# Swapping side chains on a minibinder for a clostridial MmcQ/YjbR family protein

The target is an MmcQ/YjbR family DNA-binding protein from Clostridia, or possibly one domain of it.

Target sequence: MNRQNVIEYIKGEFGVSEEHLWMSYPDYIVFRNGRNKKWFAVVMDVEKQKLGLNGTDRVDVINLKCDPMFIGSLRLNNGYLPAYHMSKDKWISVLLDGTVPENEIKDLIHFSYELIDKKR

Starting minibinder: PLLSEREARRILRELEELLERFRRVLRGEPDPGGRRFSEMSPRERRELERRFRLAALSARAVRRLLDEFDRASGRGPSRRR

Backbone model:
């Protein structure tokens, strides 16, 4: 599942629009829950070196909110990383380069949305 | 950063207990509130199933790490299921 597929999926599944909140990072996209306006997904392109990966090129990632009880174990899986740019105890980064199965990405997107939807 | 062997064994026990609780509910046993899977809304069922898949994915990852610890120490693969 790539960047474009993820954006289209989130928009169609949750009826939300992408927001561009950073002038210095025009390709960063935020998605909010429409009811409570809290962030549940952030799509970025990041230099691999900043993610601890080999290579000089950039890779697309999505940050998703995750239950702290699962973050440490999920990061043992290929394509799951400590959250870039955001709190590492509440968020996890997922590669959008085909490494992670599409169904896992969809499950994590829904899990993130569900976590924030239950909050006020 | 990797979990210590002690942390990994503790986390795996917790995940396996959680997974067994999910399996019982998915087989039709009541949850702690007395509700059966068949009495849940479609949304609640999907949420429960996703949490089960997430816990299973997590448990598999921790099990792989523990197998690596056992190989490094000469004990062989973990027999915990």
């Amino acid at each position: 599942m790539n960047r474009q597929n993820v954006i289209e999926y989130i928009k169609g599944e949750f009826g939300v629009s992408e927001e561009h909140l950073w002038m210095s990072y025009p390709d960063y996209i935020v998605f909010r829950n429409g009811r409570n306006k809290k962030w549940f997904a952030v799509v970025m392109d990041v230099e691999k070196q900043k993610l601890g990966l080999n290579g000089t090129d950039r890779v697309d990632v999505i940050n998703l909110k995750c239950d702290p009880m699962f973050i440490g174990s999920l990061r043992l899986n290929n394509g799951y990383l400590p959250a870039y740019h955001m709190s590492k105890d509440k968020w996890i980064s997922v590669l959008l380069d085909g490494t992670v199965p599409e169904n896992e990405i969809k499950d994590l997107i829904h899990f993130s949305y569900e976590l924030i939807d239950k909050k006020r | 950063p990797l979990l210590s062997e002690r942390e990994a064994r503790r986390i795996l026990r917790e995940l396996e207990e959680l997974l067994e609780r999910f399996r019982r509910v998915l087989r039709g046993e009541p949850d702690p509130g007395g509700r059966r899977f068949s009495e849940m809304s479609p949304r609640e069922r999907r949420e429960l199933e996703r949490r089960f898949r997430l816990a299973a994915l997590s448990a598999r990852a921790v099990r792989r790490l523990l197998d690596e610890f056992d190989r490094a120490s000469g004990r062989g693969p973990s027999r915990r299921r």

All structures and outcomes here were computed, with a predicted interface score standing in for an assay.

## Round 1: Arg50His and Ala55Ile

With Arg50His and Ala55Ile, the binder scored far below the starting design. Arg50, on its second helix, had touched the target's Asp107 and His110 and formed a salt bridge with Glu114. Histidine, shorter and mostly neutral, managed a hydrogen bond to Glu114 but missed Asp107. Ile55 met the target's Phe70, as alanine had. Losing a positive charge beside two acids was a plausible cost, though either swap could have been responsible.

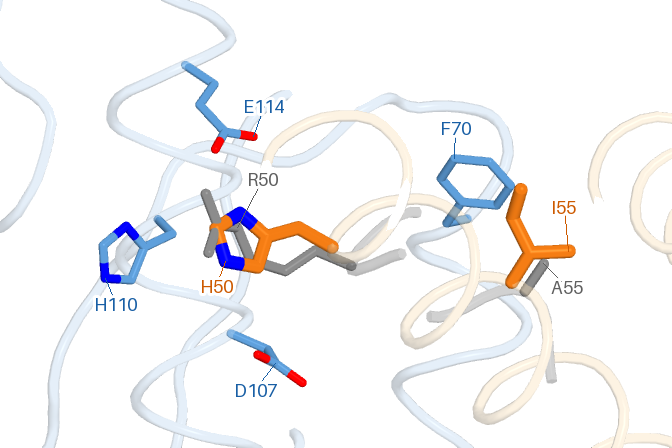
Arg50His and Ala55Ile near target Phe70, Asp107, His110 and Glu114, with old side chains gray, new ones orange and target residues blue. Each close-up shows one of several predicted models, with close polar atoms joined by dashes; the text follows the consensus of the predictions, so the two can differ.

## Round 2: Arg50Glu and Leu65Phe

Arg50Glu with Leu65Phe made a much poorer predicted binder. Glutamate put a negative charge near the target's Asp107 and Glu114, probably turning attraction into repulsion. Phe65, farther along the helix, kept leucine's contact with target Leu76.

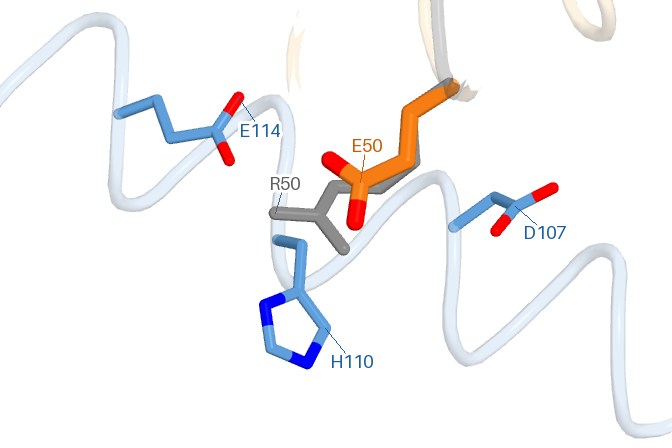
Arg50Glu with target Asp107, His110 and Glu114.

## Round 3: Arg50His and Ala55Tyr

Combining Arg50His with Ala55Tyr was predicted to be harmful. Histidine now hydrogen-bonded to the target's Asp107 and left Glu114, while Tyr55 lay against Phe70. Elsewhere, binder Leu57 lost target Leu74, and binder Arg51 approached the like-charged Lys118. The missing salt bridge was again a suspect, but the contacts did not explain why this loss was smaller than in round 1.

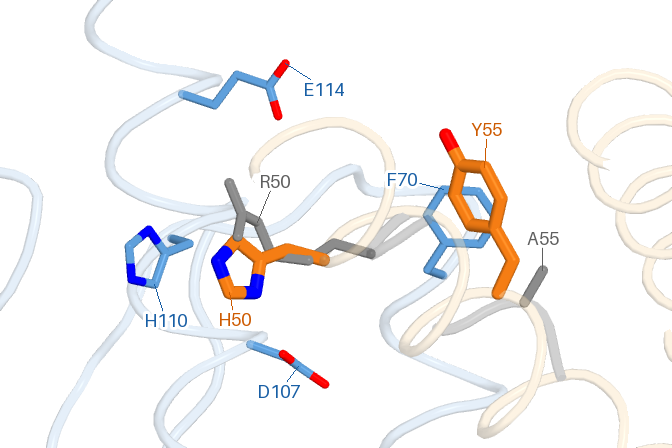
Arg50His and Ala55Tyr with target Phe70, Asp107, His110 and Glu114.

## Round 4: Glu47Gln and Ala55Leu

The Glu47Gln and Ala55Leu variant was inferior by the score. Glu47, on the second helix, had sat near the target's like-charged Glu114 while pairing with Lys118. Neutral glutamine hydrogen-bonded to Glu114 but gave up that salt bridge, which may have mattered more. Leu55 found no partner beyond target Phe70.

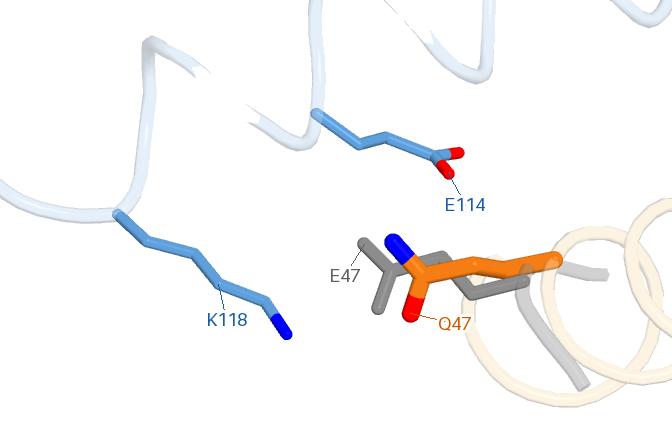
Glu47Gln with target Glu114 and Lys118.

## Round 5: Leu54Asp and Ser58Tyr

Leu54Asp and Ser58Tyr sent the score far below the running best, still the starting design. Midway along the second helix, Leu54 had rested against the target's Leu108 and Phe111, and Ser58 had hydrogen-bonded to Ser73. The variant could not be placed reliably, so its contacts were unknown. Burying a charge among hydrophobic residues and forcing a ring into a serine's space were both plausible problems.

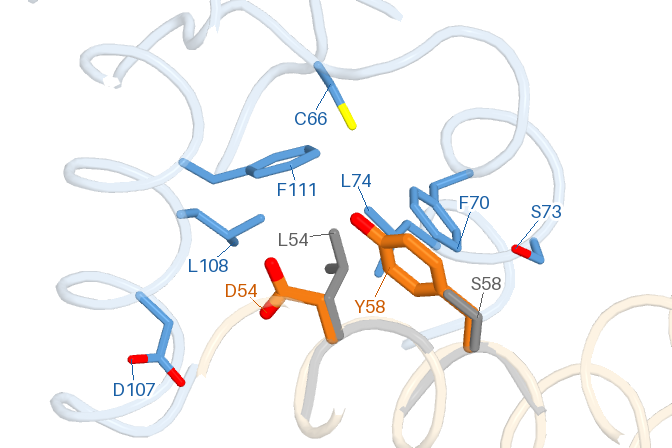
Leu54Asp and Ser58Tyr laid onto the earlier pose, with target Phe70, Ser73, Leu74, Leu108 and Phe111.

## Round 6: Leu2Met and Leu54Pro

The prediction for Leu2Met with Leu54Pro was severely harmful, and the binding arrangement became uncertain. Leu2, in the opening loop, had only grazed target Leu76. Proline was the likelier cause, since it lacks the backbone hydrogen that a mid-helix position needs.

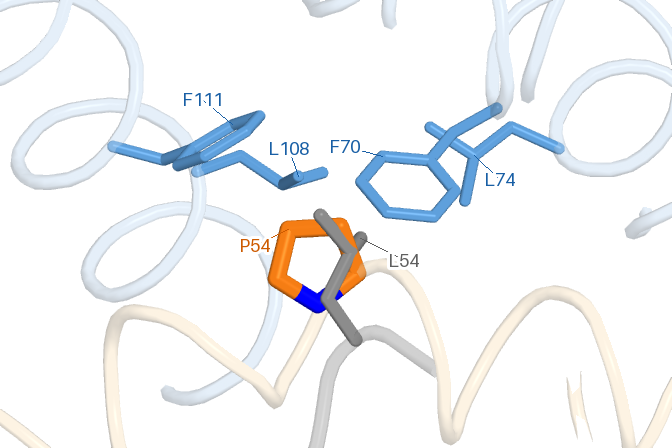
Leu54Pro with target Phe70, Leu74, Leu108 and Phe111.

## Round 7: Ala61Leu and Leu65Gly

Ala61Leu plus Leu65Gly proved far inferior by the score. Both original residues, one helical turn apart, had touched the target's Leu76, and the variant had no dependable placement. Leucine may have crowded position 61, while glycine removed a hydrophobic side chain and may have loosened the helix.

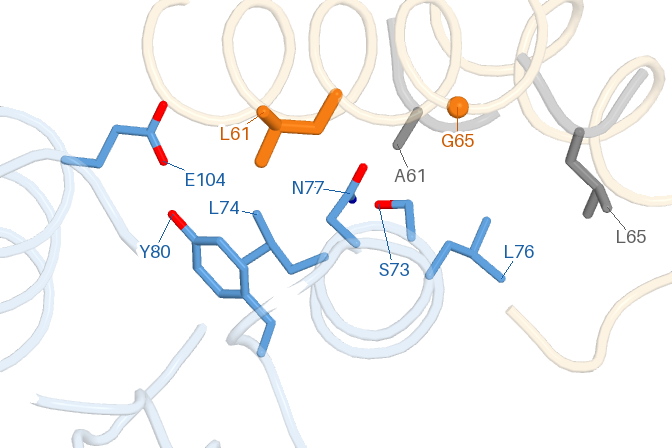
Ala61Leu and Leu65Gly with target Ser73, Leu74, Leu76 and Asn77.

## Round 8: Leu54Met and Ser58Thr

Leu54Met and Ser58Thr, both conservative swaps, gave a far poorer predicted binder. Methionine kept the target's Leu108 and Phe111 and added Phe70 and Leu74, so touching more residues was no guarantee of a gain. Threonine touched target Ser73 without the hydrogen bond, and its extra methyl group may have fitted badly.

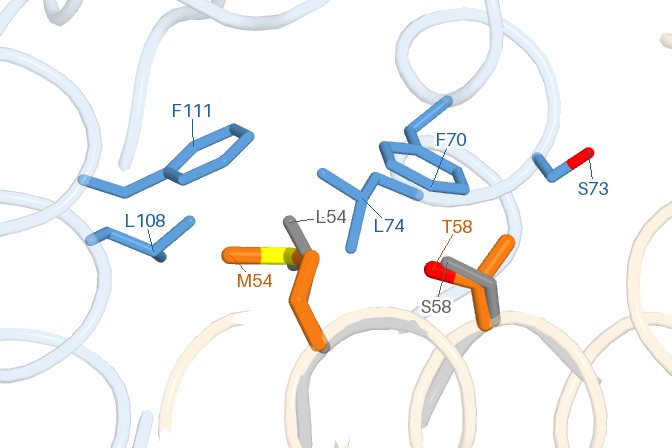
Leu54Met and Ser58Thr with target Phe70, Ser73, Leu74, Leu108 and Phe111.

## Round 9: Arg43Phe and Leu54Phe

Together, Arg43Phe and Leu54Phe scored well below the running best, a large loss. Early in the second helix, Phe43 traded a salt bridge with the target's Asp117 for contact with Glu114, a poor chemical match. Phe54 added target Leu74 and Asp107 to leucine's partners, but may have been too bulky.

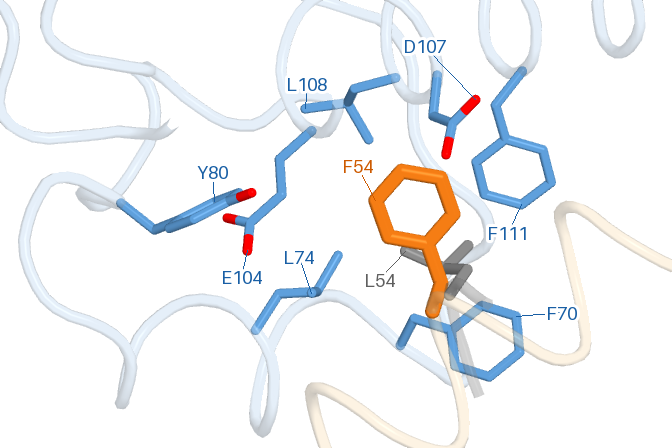
Leu54Phe with target Leu74, Asp107, Leu108 and Phe111.

## Round 10: Pro1Ser and Leu54Val

Pro1Ser with Leu54Val scored above the starting design and became the running best. Neither residue at position 1 made lasting target contact. Valine lost the target's Leu108, kept Phe111 and gained Phe70 and Leu74. Binder Arg50 also gained a salt bridge with Asp107 and contacts with Phe111 and Glu114. A compact, branched side chain may have let the helix settle better, although the two swaps were not tested separately.

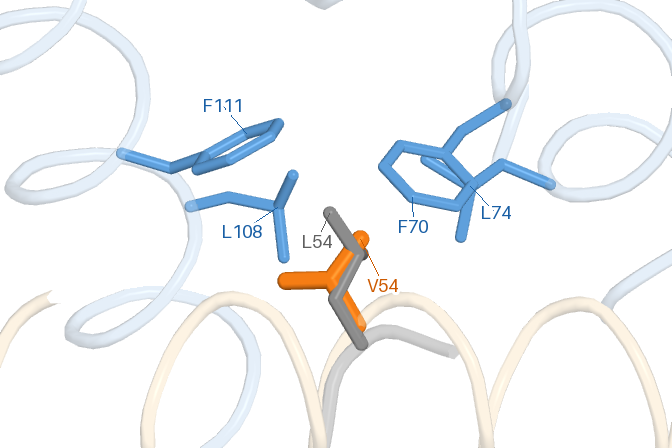
Leu54Val with target Phe70, Leu74, Leu108 and Phe111.

## Round 11: Val54Met and Leu57Asn

Against this new running best, Val54Met and Leu57Asn were predicted to be harmful. Methionine had the same partners as valine. Leu57 had lain across the target's Leu74, Asn77 and Glu104, whereas asparagine made only a hydrogen bond to Asn77. The salt bridges from binder Glu47 to Lys118 and binder Arg50 to Asp107 also disappeared, suggesting that the helix sat less well.

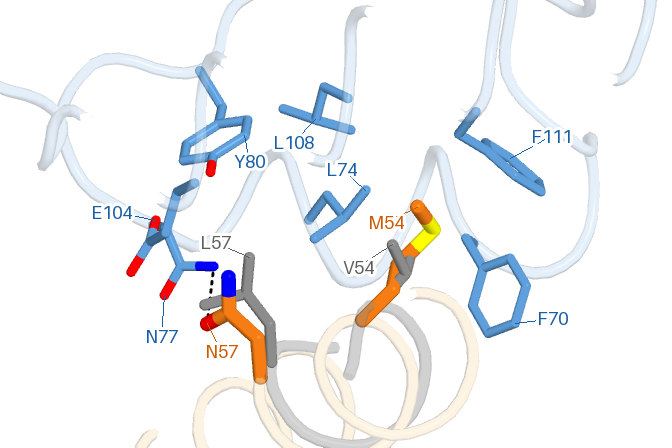
Val54Met and Leu57Asn with target Phe70, Leu74, Asn77, Glu104 and Phe111.

## Round 12: Leu15Val and Glu47Leu

A poorer predicted binder came from Leu15Val and Glu47Leu. Val15, on the first helix, still reached target Phe70. Leu47 touched target Glu114 but could not pair with Lys118. Binder Arg50 lost its bridge to Glu114, which binder Arg43 picked up. This rearrangement of charges may have contributed to the loss.

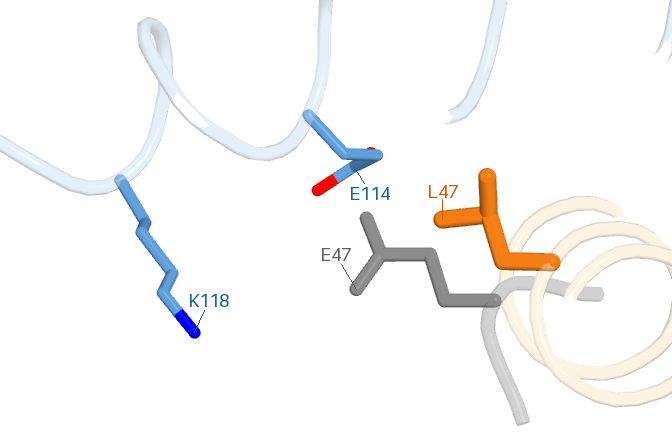
Glu47Leu with target Glu114 and Lys118.

## Round 13: Glu47Gln and Arg51Phe

By the score, Glu47Gln with Arg51Phe was inferior. In the running best, Arg51 on the second helix touched the target's Phe70 and Phe111 and formed a salt bridge with Asp67. Phenylalanine kept only the aromatic contacts, and Gln47 dropped the bridge to target Lys118. Removing two ion pairs was a reasonable explanation.

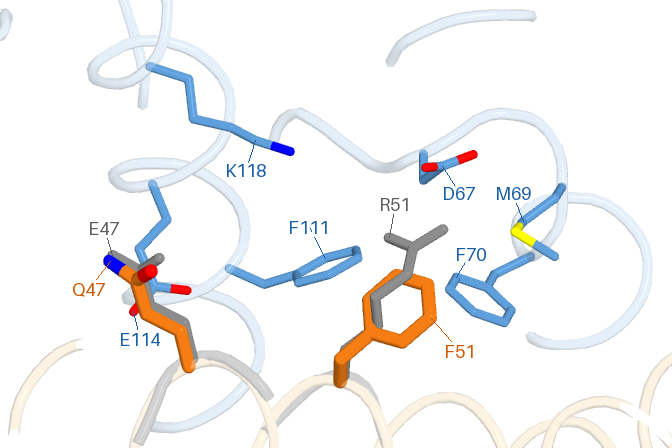
Glu47Gln and Arg51Phe with target Asp67, Phe70, Phe111, Glu114 and Lys118.

## Round 14: Arg43Glu and Ser58Asn

Arg43Glu and Ser58Asn were predicted to be very harmful. Glu43 lost the bridge to the target's Asp117 and found no stable replacement. Asn58 kept the Ser73 hydrogen bond and also pressed against target Phe70 and Leu74. Meanwhile, binder Leu18 lost Met69 and Phe70, and binder Arg50 lost its Asp107 bridge. The larger residue at 58 may have wedged the surfaces apart.

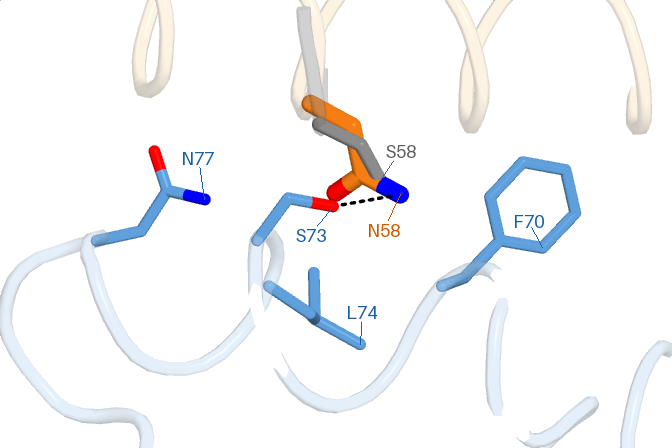
Ser58Asn with target Phe70, Ser73, Leu74 and Asn77.

## Round 15: Glu47Tyr and Leu57Val

The design carrying Glu47Tyr and Leu57Val scored far below the running best. Tyrosine touched the target's Phe111, Glu114 and Lys118 but had no charge for a salt bridge. The shorter Val57 no longer reached target Asn77. A new bridge from binder Arg60 to Glu104 evidently did not compensate.

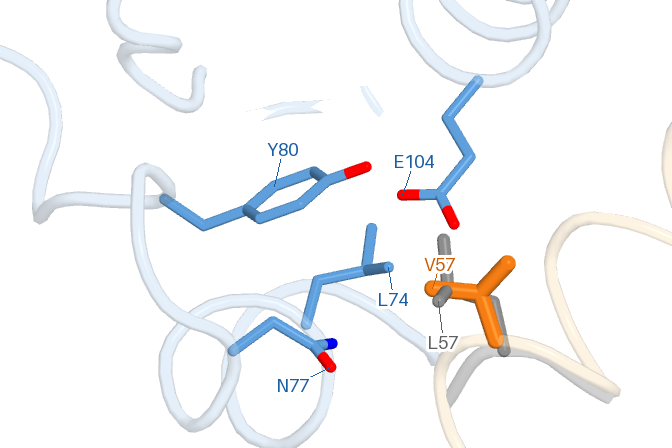
Leu57Val with target Leu74, Asn77, Tyr80 and Glu104.

## Round 16: Leu57Tyr and Ser58Trp

Leu57Tyr beside Ser58Trp produced a much poorer predicted binder, with no trustworthy position on the target. Two large rings probably overfilled the space beside the target's Ser73 and Leu74, in keeping with earlier variants that enlarged residue 58.

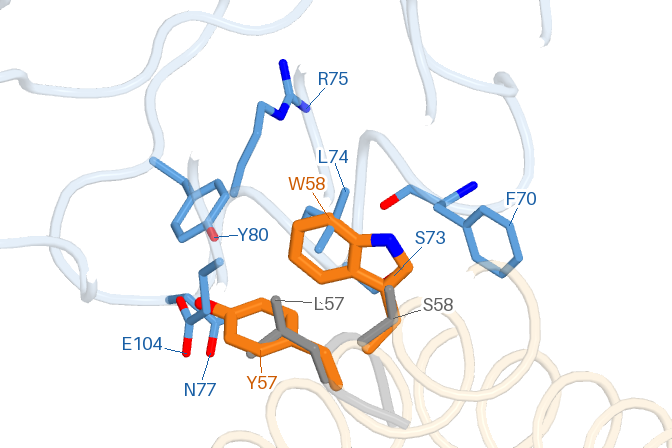
Leu57Tyr and Ser58Trp laid onto the earlier pose, with target Phe70, Ser73, Leu74, Asn77 and Glu104.

## Round 17: Leu2Tyr and Val54Ile

Leu2Tyr with Val54Ile was superior by the score and took over as the running best. Leu2 had made no persistent contact, but tyrosine lay against the target's Gly72 and Arg75 and hydrogen-bonded to the Gly72 backbone. Isoleucine kept valine's branching and partners, and with one more carbon it regained target Leu108. Either the new loop anchor or the fuller hydrophobic fit could have brought the gain.

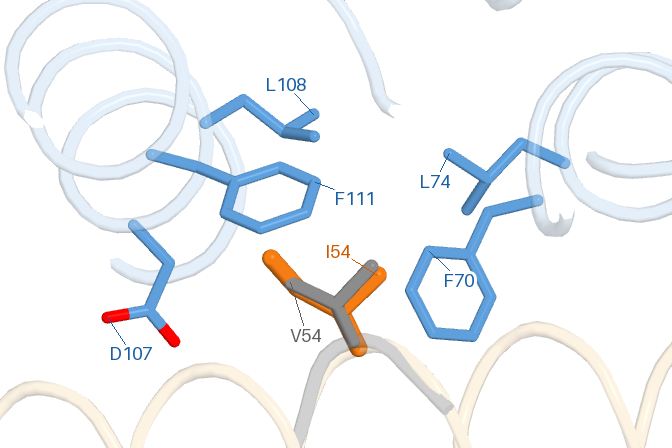
Val54Ile with target Phe70, Leu74, Leu108 and Phe111.

## Round 18: Arg35Lys and Ser58Ala

Arg35Lys and Ser58Ala were predicted to be harmless, scoring about level with the running best, and were not kept. Loop residue 35 had no regular target partner before or after. Alanine gave up the hydrogen bond to the target's Ser73 and touched Leu74 instead, suggesting that small size mattered more at 58 than the hydroxyl did.

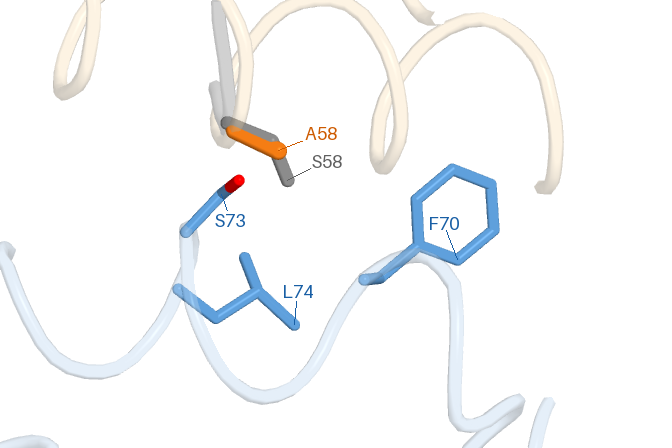
Ser58Ala with target Phe70, Ser73 and Leu74.

## Round 19: Pro32Glu and Arg35Lys

Pro32Glu with Arg35Lys left the score essentially unchanged, so the running best stood. Neither loop position engaged the target consistently, which probably explained the tolerance.

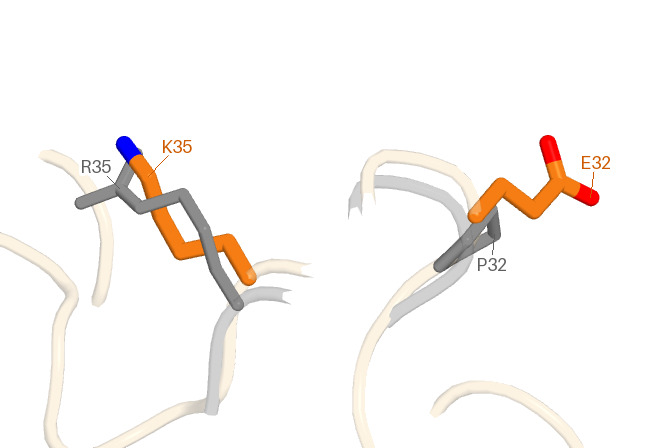
Pro32Glu and Arg35Lys, with no target residue close enough to draw.

## What the target wants from a binder

The best design came from round 17. It differed from the start by Pro1Ser, Leu2Tyr and Leu54Ile, and was a better predicted binder with a confidently modelled interface.

Final minibinder: SYLSEREARRILRELEELLERFRRVLRGEPDPGGRRFSEMSPRERRELERRFRIAALSARAVRRLLDEFDRASGRGPSRRR

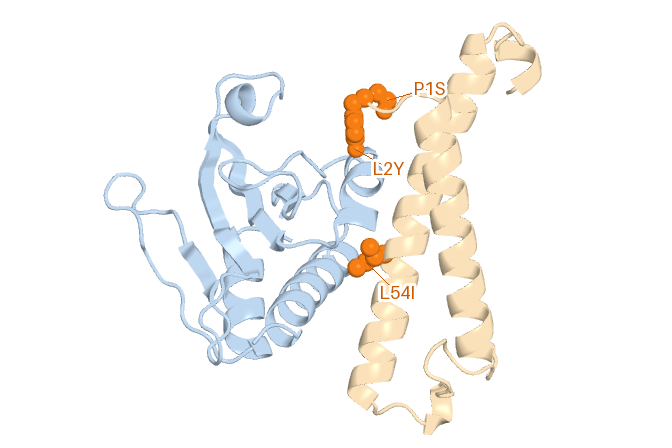
The final complex, with the target pale blue, the binder pale orange and side chains that differ from the start as orange spheres.

Because swaps came in pairs, these preferences were inferences. At the hydrophobic center, the predictions favored isoleucine or valine at binder position 54, facing the target's Phe70, Leu74 and Phe111. They favored keeping leucine at 57 and small residues nearby, with alanine at 55 and serine or alanine at 58. Binder Leu15 and Leu18 covered target Phe70, Ala61 and Leu65 covered Leu76, and Tyr2 added an anchor at Gly72 and Arg75.

Around that center, the predictions favored complementary charges: binder Arg50 for the target's Asp107 and Glu114, Arg51 for Asp67, and Glu47 for Lys118. Both variants that replaced binder Arg43 also lost ground, although its bridge to Asp117 was not part of the final modelled interface.

The predictions argued against removing those charges, enlarging 55 or 58, and putting aspartate, proline, methionine or phenylalanine at 54. Extra contacts alone did not make a better predicted binder when they came with awkward bulk or a lost salt bridge.